A minibinder against a DUF2845 domain-containing protein

The surface this binder covers on its target, a DUF2845 domain-containing protein, is made mostly of strands, with a mix of charged, polar and hydrophobic side chains.

Target sequence: MRLLKNAKAGMTLILVLTALSGAALADTLRCGSQLISVGDRMFEVQQKCGQPVSQDIIGYKETVNHYRQVDQVQVQEWIYGPSNGMYQYLRFEGGRLVRIDSKRGK

Starting binder, 89 residues: ELKVSLPNDPEKIKKIVAELEKLAKDPEFNNLFPDFQPLAKVEKEGDGIAFPWRNPPKGSSPEEREKFLEKKKKSREVVYRKIKELVKQ

Computed backbone of the complex, before any changes:
Amino acid sequence: MRLLKNAKAGMTLILVLTALSGAALADTLRCGSQLISVGDRMFEVQQKCGQPVSQDIIGYKETVNHYRQVDQVQVQEWIYGPSNGMYQYLRFEGGRLVRIDSKRGK
Amino acid sequence: ELKVSLPNDPEKIKKIVAELEKLAKDPEFNNLFPDFQPLAKVEKEGDGIAFPWRNPPKGSSPEEREKFLEKKKKSREVVYRKIKELVKQ
């Protein structure tokens, strides 16, 4: 006894856990046949995913550390969807995609 | 501009972030600055601290914009004073 590969059980658990999530973070998003990734520029995302249903400059991000006093970059939020009941919230900082949040709509 | 020098100590940075998260949830702070409640997401970023600040809502009148920016300026001063206090500990 010893060769029980729990990979199949682990895959099943992973699938169940992902099905129970109401919101998720991702590093990539598929738009039709194309893929966008964290780090992509706004222009690339718009070319691949098209026009968002909402696009807003929501603020800025300020950072402070022990060497530099302040660095400020623009923050935008783009919303895509609905697609299969899901909305994709894309956060851009300084023109680069930094976060993709998938949220279920009504 | 407010000038702050953070400690070169990851554990102190973690403690400062935790205290700022408590400030962001403090009812007294939220009562004073109701338009800036999104401060709830202070993040450790690299060897520093990151803060999101909102812009005035679209469609704000010039007067509404000025009041929003003044309250944001005051809330930012409160946050940085708190950071300075925590750095001294």

Every effect on binding here is a judgment computed from a predicted structure, with neither structures nor outcomes measured. Each design is made from the best so far, the working design, and compared with it. Its swaps carry forward only if predicted affinity is higher.

1. What happens when L6F puts an aromatic ring in the binder's N-terminal loop? Predicted affinity is lower. Leucine rests against target V64 and N65, whereas the phenylalanine design cannot be placed reliably. The larger, stiffer side chain may fit this spot poorly.

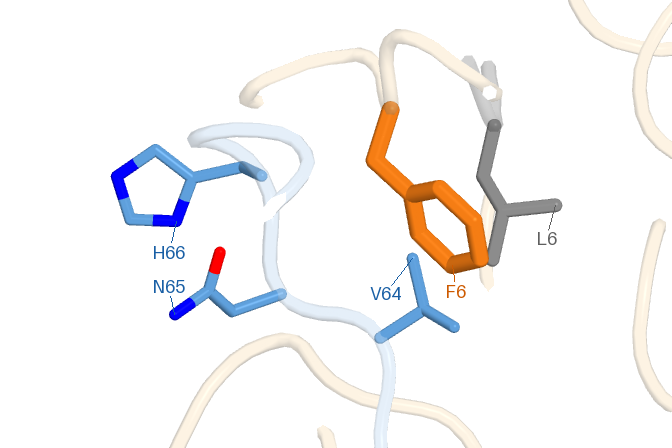
L6F beside target V64, N65 and H66, with the old side chain gray, the new one orange and target residues blue. Throughout, dashed lines are the polar contacts of just the one model drawn; the discussion ignores those that don't recur across predictions.

2. Does K72R, exchanging one positive residue for another in the binder's third helix, matter? Predicted affinity is much higher, and this becomes the working design. Lysine only grazes target Y60, but arginine packs against it, plausibly because its flat, charged guanidinium group suits an aromatic ring. Binder K58 also gains packing against target D56.

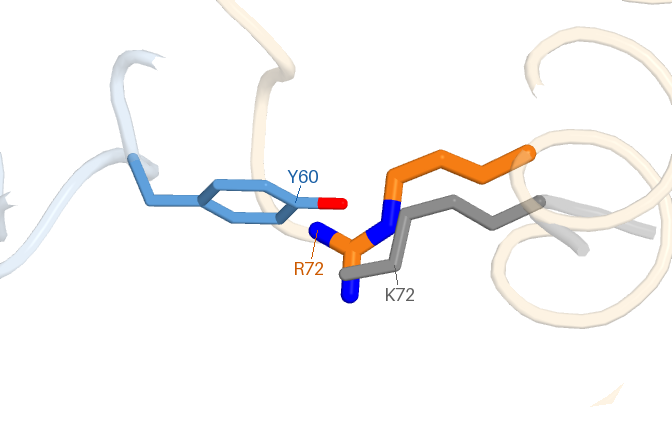
K72R beside target Y60.

3. How does N55I fare, in the loop after the binder's second strand? It lowers predicted affinity. Asparagine hydrogen bonds to the backbone of target I57 and pairs backbone to backbone with target I58. Isoleucine lies against target I57, I58 and G59 but makes neither bond, suggesting that hydrophobic contact cannot replace them.

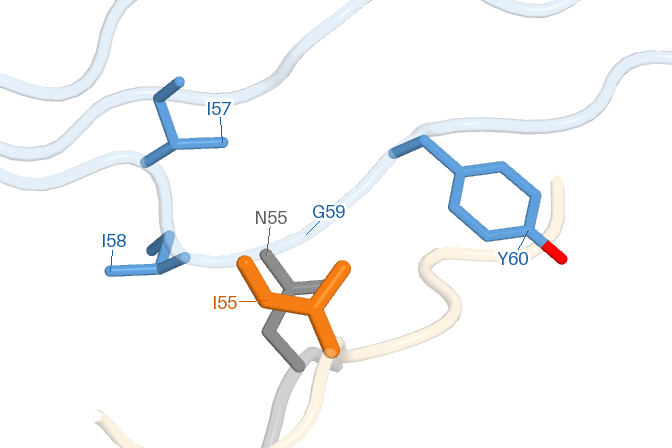
N55I beside target I57, I58, G59 and Y60.

4. What about S5Q+W53S+R72L, spread over a loop, a strand and a helix? Predicted affinity is much lower, and no dependable binding mode emerges. Beforehand, binder S5 hydrogen bonds to the backbone of target H66, while binder W53 and R72 both press on target Y60. Losing that cover may hurt, but the swaps' effects cannot be separated.

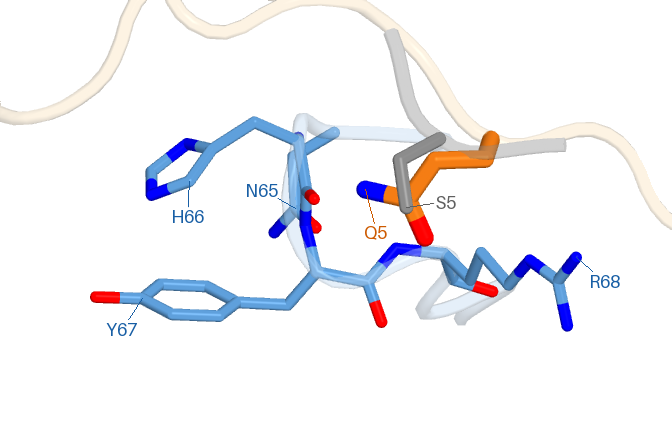
S5Q, laid onto the earlier pose, near target N65, H66, Y67 and R68.

5. And E43W+I49M+A50G, in the binder's strands? This design has much lower predicted affinity and an uncertain placement. It removes the charge pairing binder E43 with target K61, along with the methyl group of binder A50, which sits against that lysine. Glycine could also loosen the strand where binder I49 pairs with target V64.

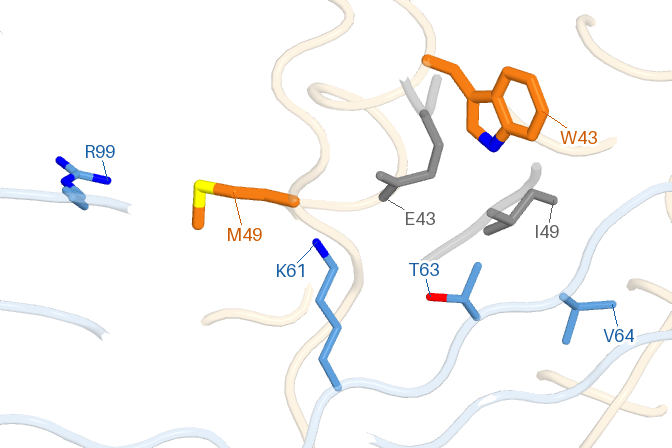
I49M and E43W, laid onto the earlier pose, near target K61, T63, V64 and R99.

6. What does a neutral amide do in the third helix, with R72Q? Predicted affinity comes out much lower. Arginine lies against target Y60, but with glutamine the binder has no trustworthy position. A shorter, uncharged side chain probably engages the ring less well.

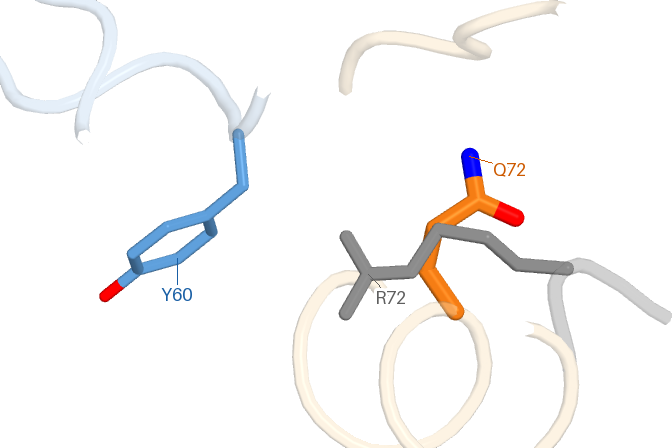
R72Q beside target Y60.

7. Where does A50H+N55G+Y80V take us? To much lower predicted affinity, with the complex left unresolved. In the working design, binder A50 touches target K61, binder N55 bonds to the target backbone, and binder Y80 reaches target E62 and V64 from the third helix. Disturbing any of these could contribute.

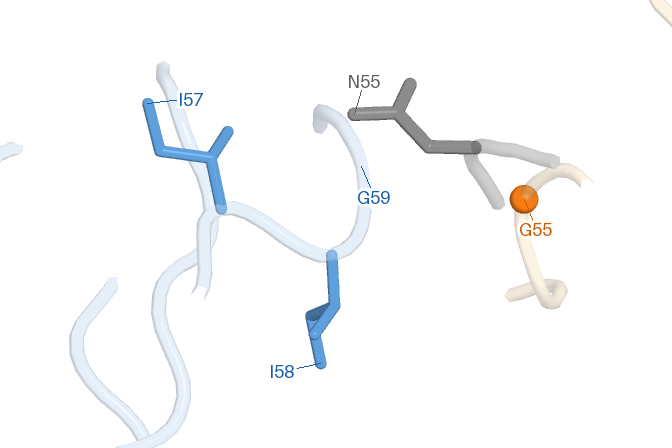
N55G, laid onto the earlier pose, near target I57, I58 and G59.

8. How does L6F behave now that the binder carries R72? Predicted affinity is again lower. Phenylalanine still meets target V64 and N65, but leucine's backbone pairing with N65 gives way to a backbone hydrogen bond to target H66. Binder S5 loses its own bond to H66, and binder K58 its salt bridge to target D56. The ring seems to shift the loop.

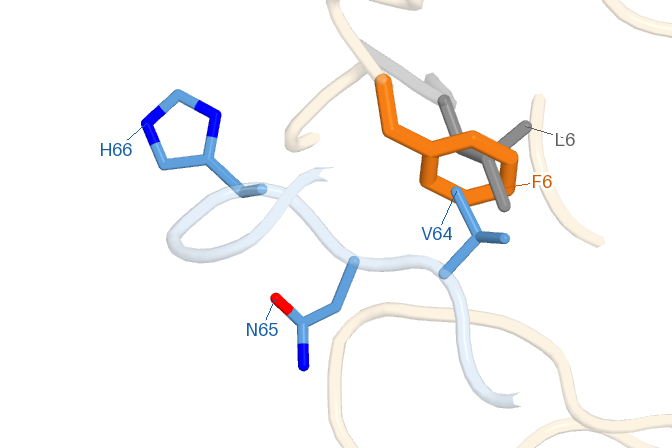
L6F beside target V64, N65 and H66.

9. What follows from I49Y+K58T+R76D, which alters both bulk and charge? Predicted affinity is far lower, and the binder's position is in doubt. The swaps remove the positive charges that link binder K58 to target D56 and binder R76 to target E62. Aspartate may even repel E62, though the tyrosine in the binder's strand could share the blame.

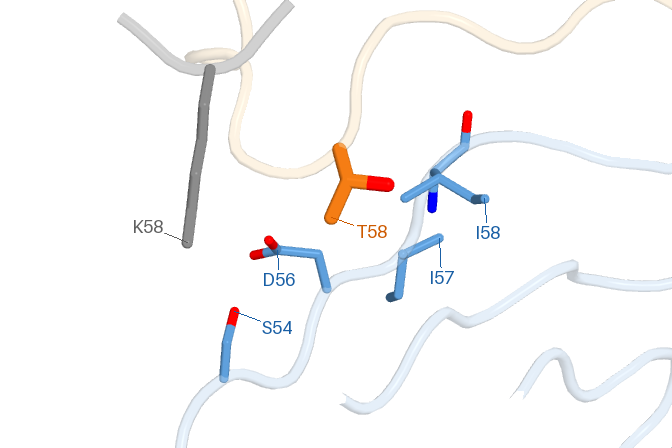
K58T, laid onto the earlier pose, near target S54, D56, I57 and I58.

10. Does one extra methylene, in N55Q, make a difference? Yes, predicted affinity is lower. Glutamine keeps the backbone pairing with target I58 and packs along that stretch, yet lacks the hydrogen bond to the backbone of target I57. Isoleucine lacks it too, which suggests that an amide at asparagine's reach is what counts.

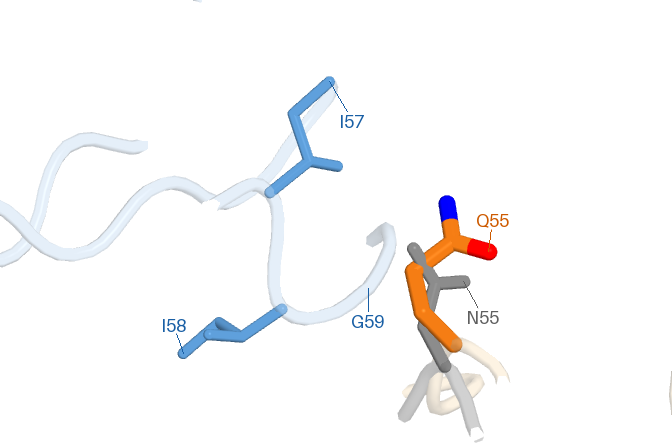
N55Q beside target I57, I58 and G59.

11. What if F51Y adds a hydroxyl in the second strand? The result is much lower predicted affinity. Phenylalanine pairs with the backbone of target E62 and packs against that residue, while the tyrosine design finds no convincing fit. Perhaps the hydroxyl lacks room or a bonding partner.

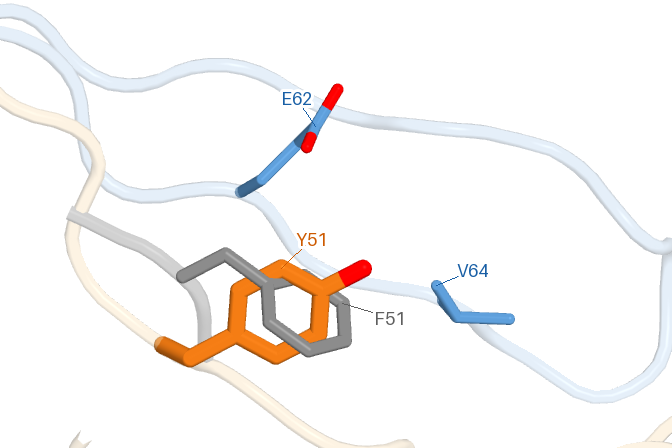
F51Y beside target E62 and V64.

12. What does P52Y do, one position along? Predicted affinity is higher, making this the working design. Proline only brushes target Y60 and K61, whereas tyrosine packs against target K61 and E93 and hydrogen bonds to E93. Tyrosine also generally suits a strand better than proline. These gains apparently outweigh losing the salt bridge between binder K58 and target D56.

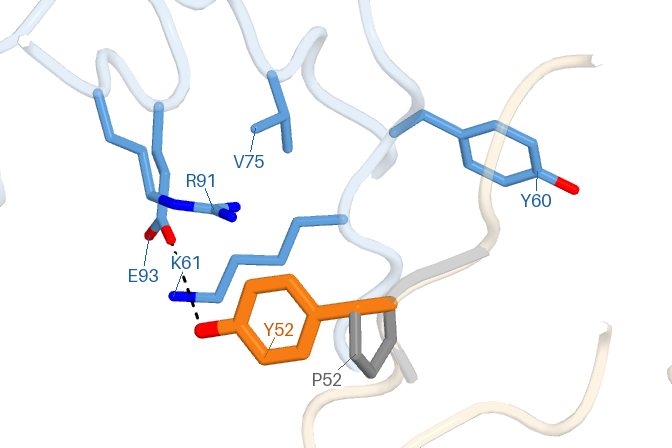
P52Y, with the old binder laid onto the new pose, near target Y60, K61, V75, R91 and E93.

13. How about L2Y+N8H+W53Y, in the N-terminal loop and second strand? Predicted affinity is higher, and all three swaps join the working design. Binder Y2 now skims target V70, and binder H8 rests on target H66 as asparagine does. Binder Y53 keeps tryptophan's pairing and packing with target Y60 but drops its contacts with target E62. Elsewhere, binder F51 gains contact with target V64, and the salt bridge to target D56 returns. No single swap can take the credit.

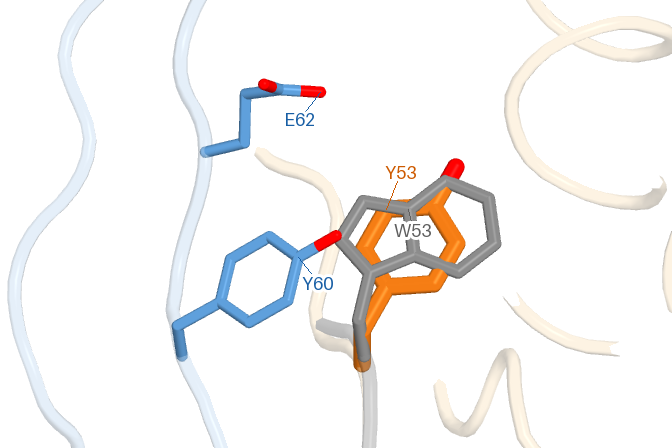
W53Y beside target Y60 and E62.

14. What comes of I49F, a larger hydrophobic residue in the second strand? Predicted affinity is much lower. Phenylalanine keeps the backbone pairing with target V64 and adds packing there. However, binder S5 and L6 lose their hydrogen bonds to target H66 and N65, and the salt bridge to target D56 breaks. The ring may gain its contact by displacing the neighboring loop.

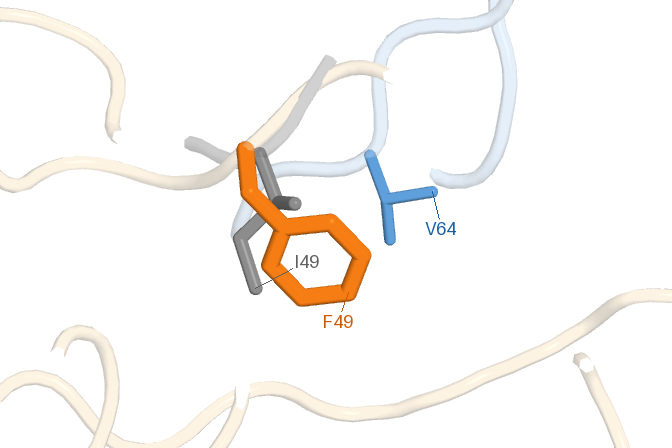
I49F beside target V64.

15. How does a branched hydrocarbon serve in the third helix, with R72I? It gives lower predicted affinity. Isoleucine still packs against target Y60, so contact alone seems insufficient. Binder R76 also stops packing against target E62, and binder L6 loses its backbone pairing with target N65.

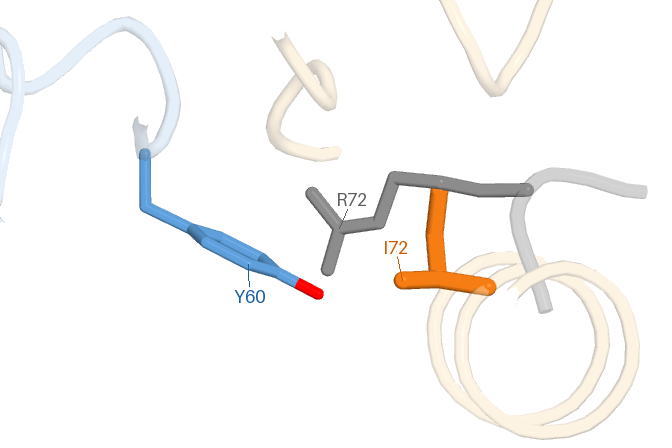
R72I beside target Y60.

16. And the smaller branch of R72V? Here predicted affinity is much lower than the working design's. Valine also touches target Y60, and binder R76 again loses its packing against target E62. Valine lacks arginine's charge and is poorly suited to helices, both of which may contribute.

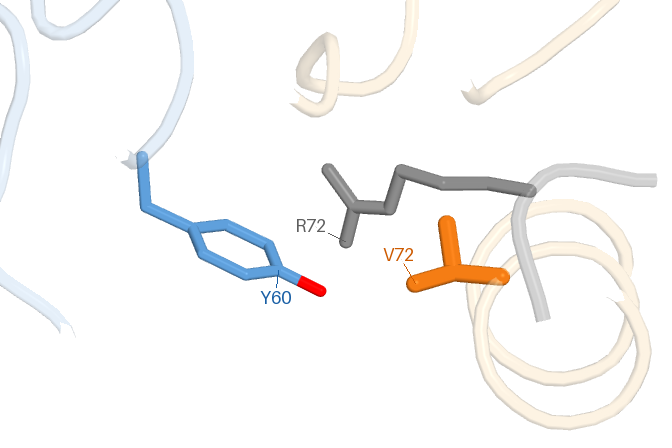
R72V beside target Y60.

17. What about R72M, with its long, flexible chain? Predicted affinity is far lower. Methionine hardly reaches target Y60, and binder A50 loses contact with target K61. Length without arginine's flat, charged tip appears not to be enough.

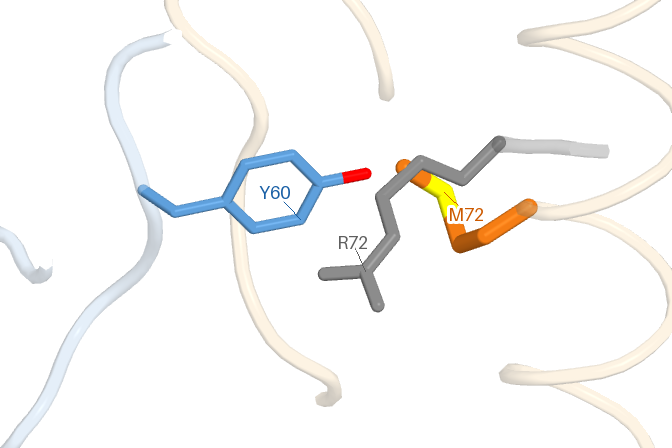
R72M beside target Y60.

18. What happens with E45D+Y52R+Y80I, across both strands and the third helix? Predicted affinity is much lower. Binder D45 loses glutamate's salt bridge to target K61, and binder I80 loses tyrosine's hold on target E62 and V64. Binder R52 still packs against K61 and forms a salt bridge with target E93, but brings positive charge close to target K61 and R91. Each swap could carry part of the cost.

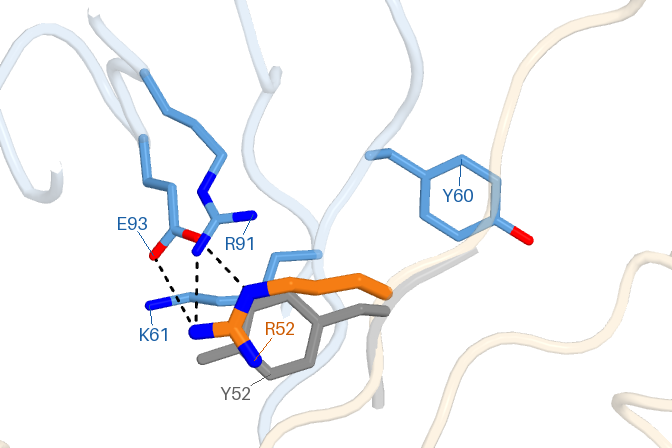
Y52R beside target Y60, K61, R91 and E93.

The best overall is design 13, which carries L2Y+N8H+P52Y+W53Y+K72R and has much higher predicted affinity than the start.

Its sequence: EYKVSLPHDPEKIKKIVAELEKLAKDPEFNNLFPDFQPLAKVEKEGDGIAFYYRNPPKGSSPEEREKFLEKRKKSREVVYRKIKELVKQ

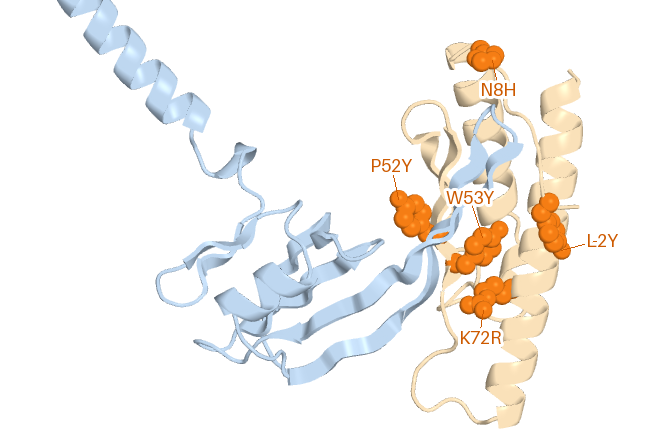
The whole final complex, with the target pale blue, the binder pale orange and side chains that differ from the start as orange spheres.

So what does this target want? The predictions favor a binder strand whose backbone, at positions 49, 51 and 53, pairs with target V64, E62 and Y60. Binder L6 and N55 extend that pairing at either end. For side chains, they favor arginine at binder position 72 against target Y60 most clearly, along with leucine at 6, isoleucine at 49, phenylalanine at 51, tyrosine at 52 and asparagine at 55.

The favored design also sets binder Y53 against target Y60 and binder Y80 against target E62 and V64. It matches binder E45, K58 and R76 with the opposite charges of target K61, D56 and E62, respectively. These positions change only in combinations, so their individual worth is less certain.

The predictions argue against phenylalanine at binder positions 6 and 49, a hydroxyl on the ring at 51, a longer or hydrophobic residue at 55, and every alternative to arginine tried at 72. Extra packing appears to be a poor trade when it costs hydrogen bonds to the target's backbone.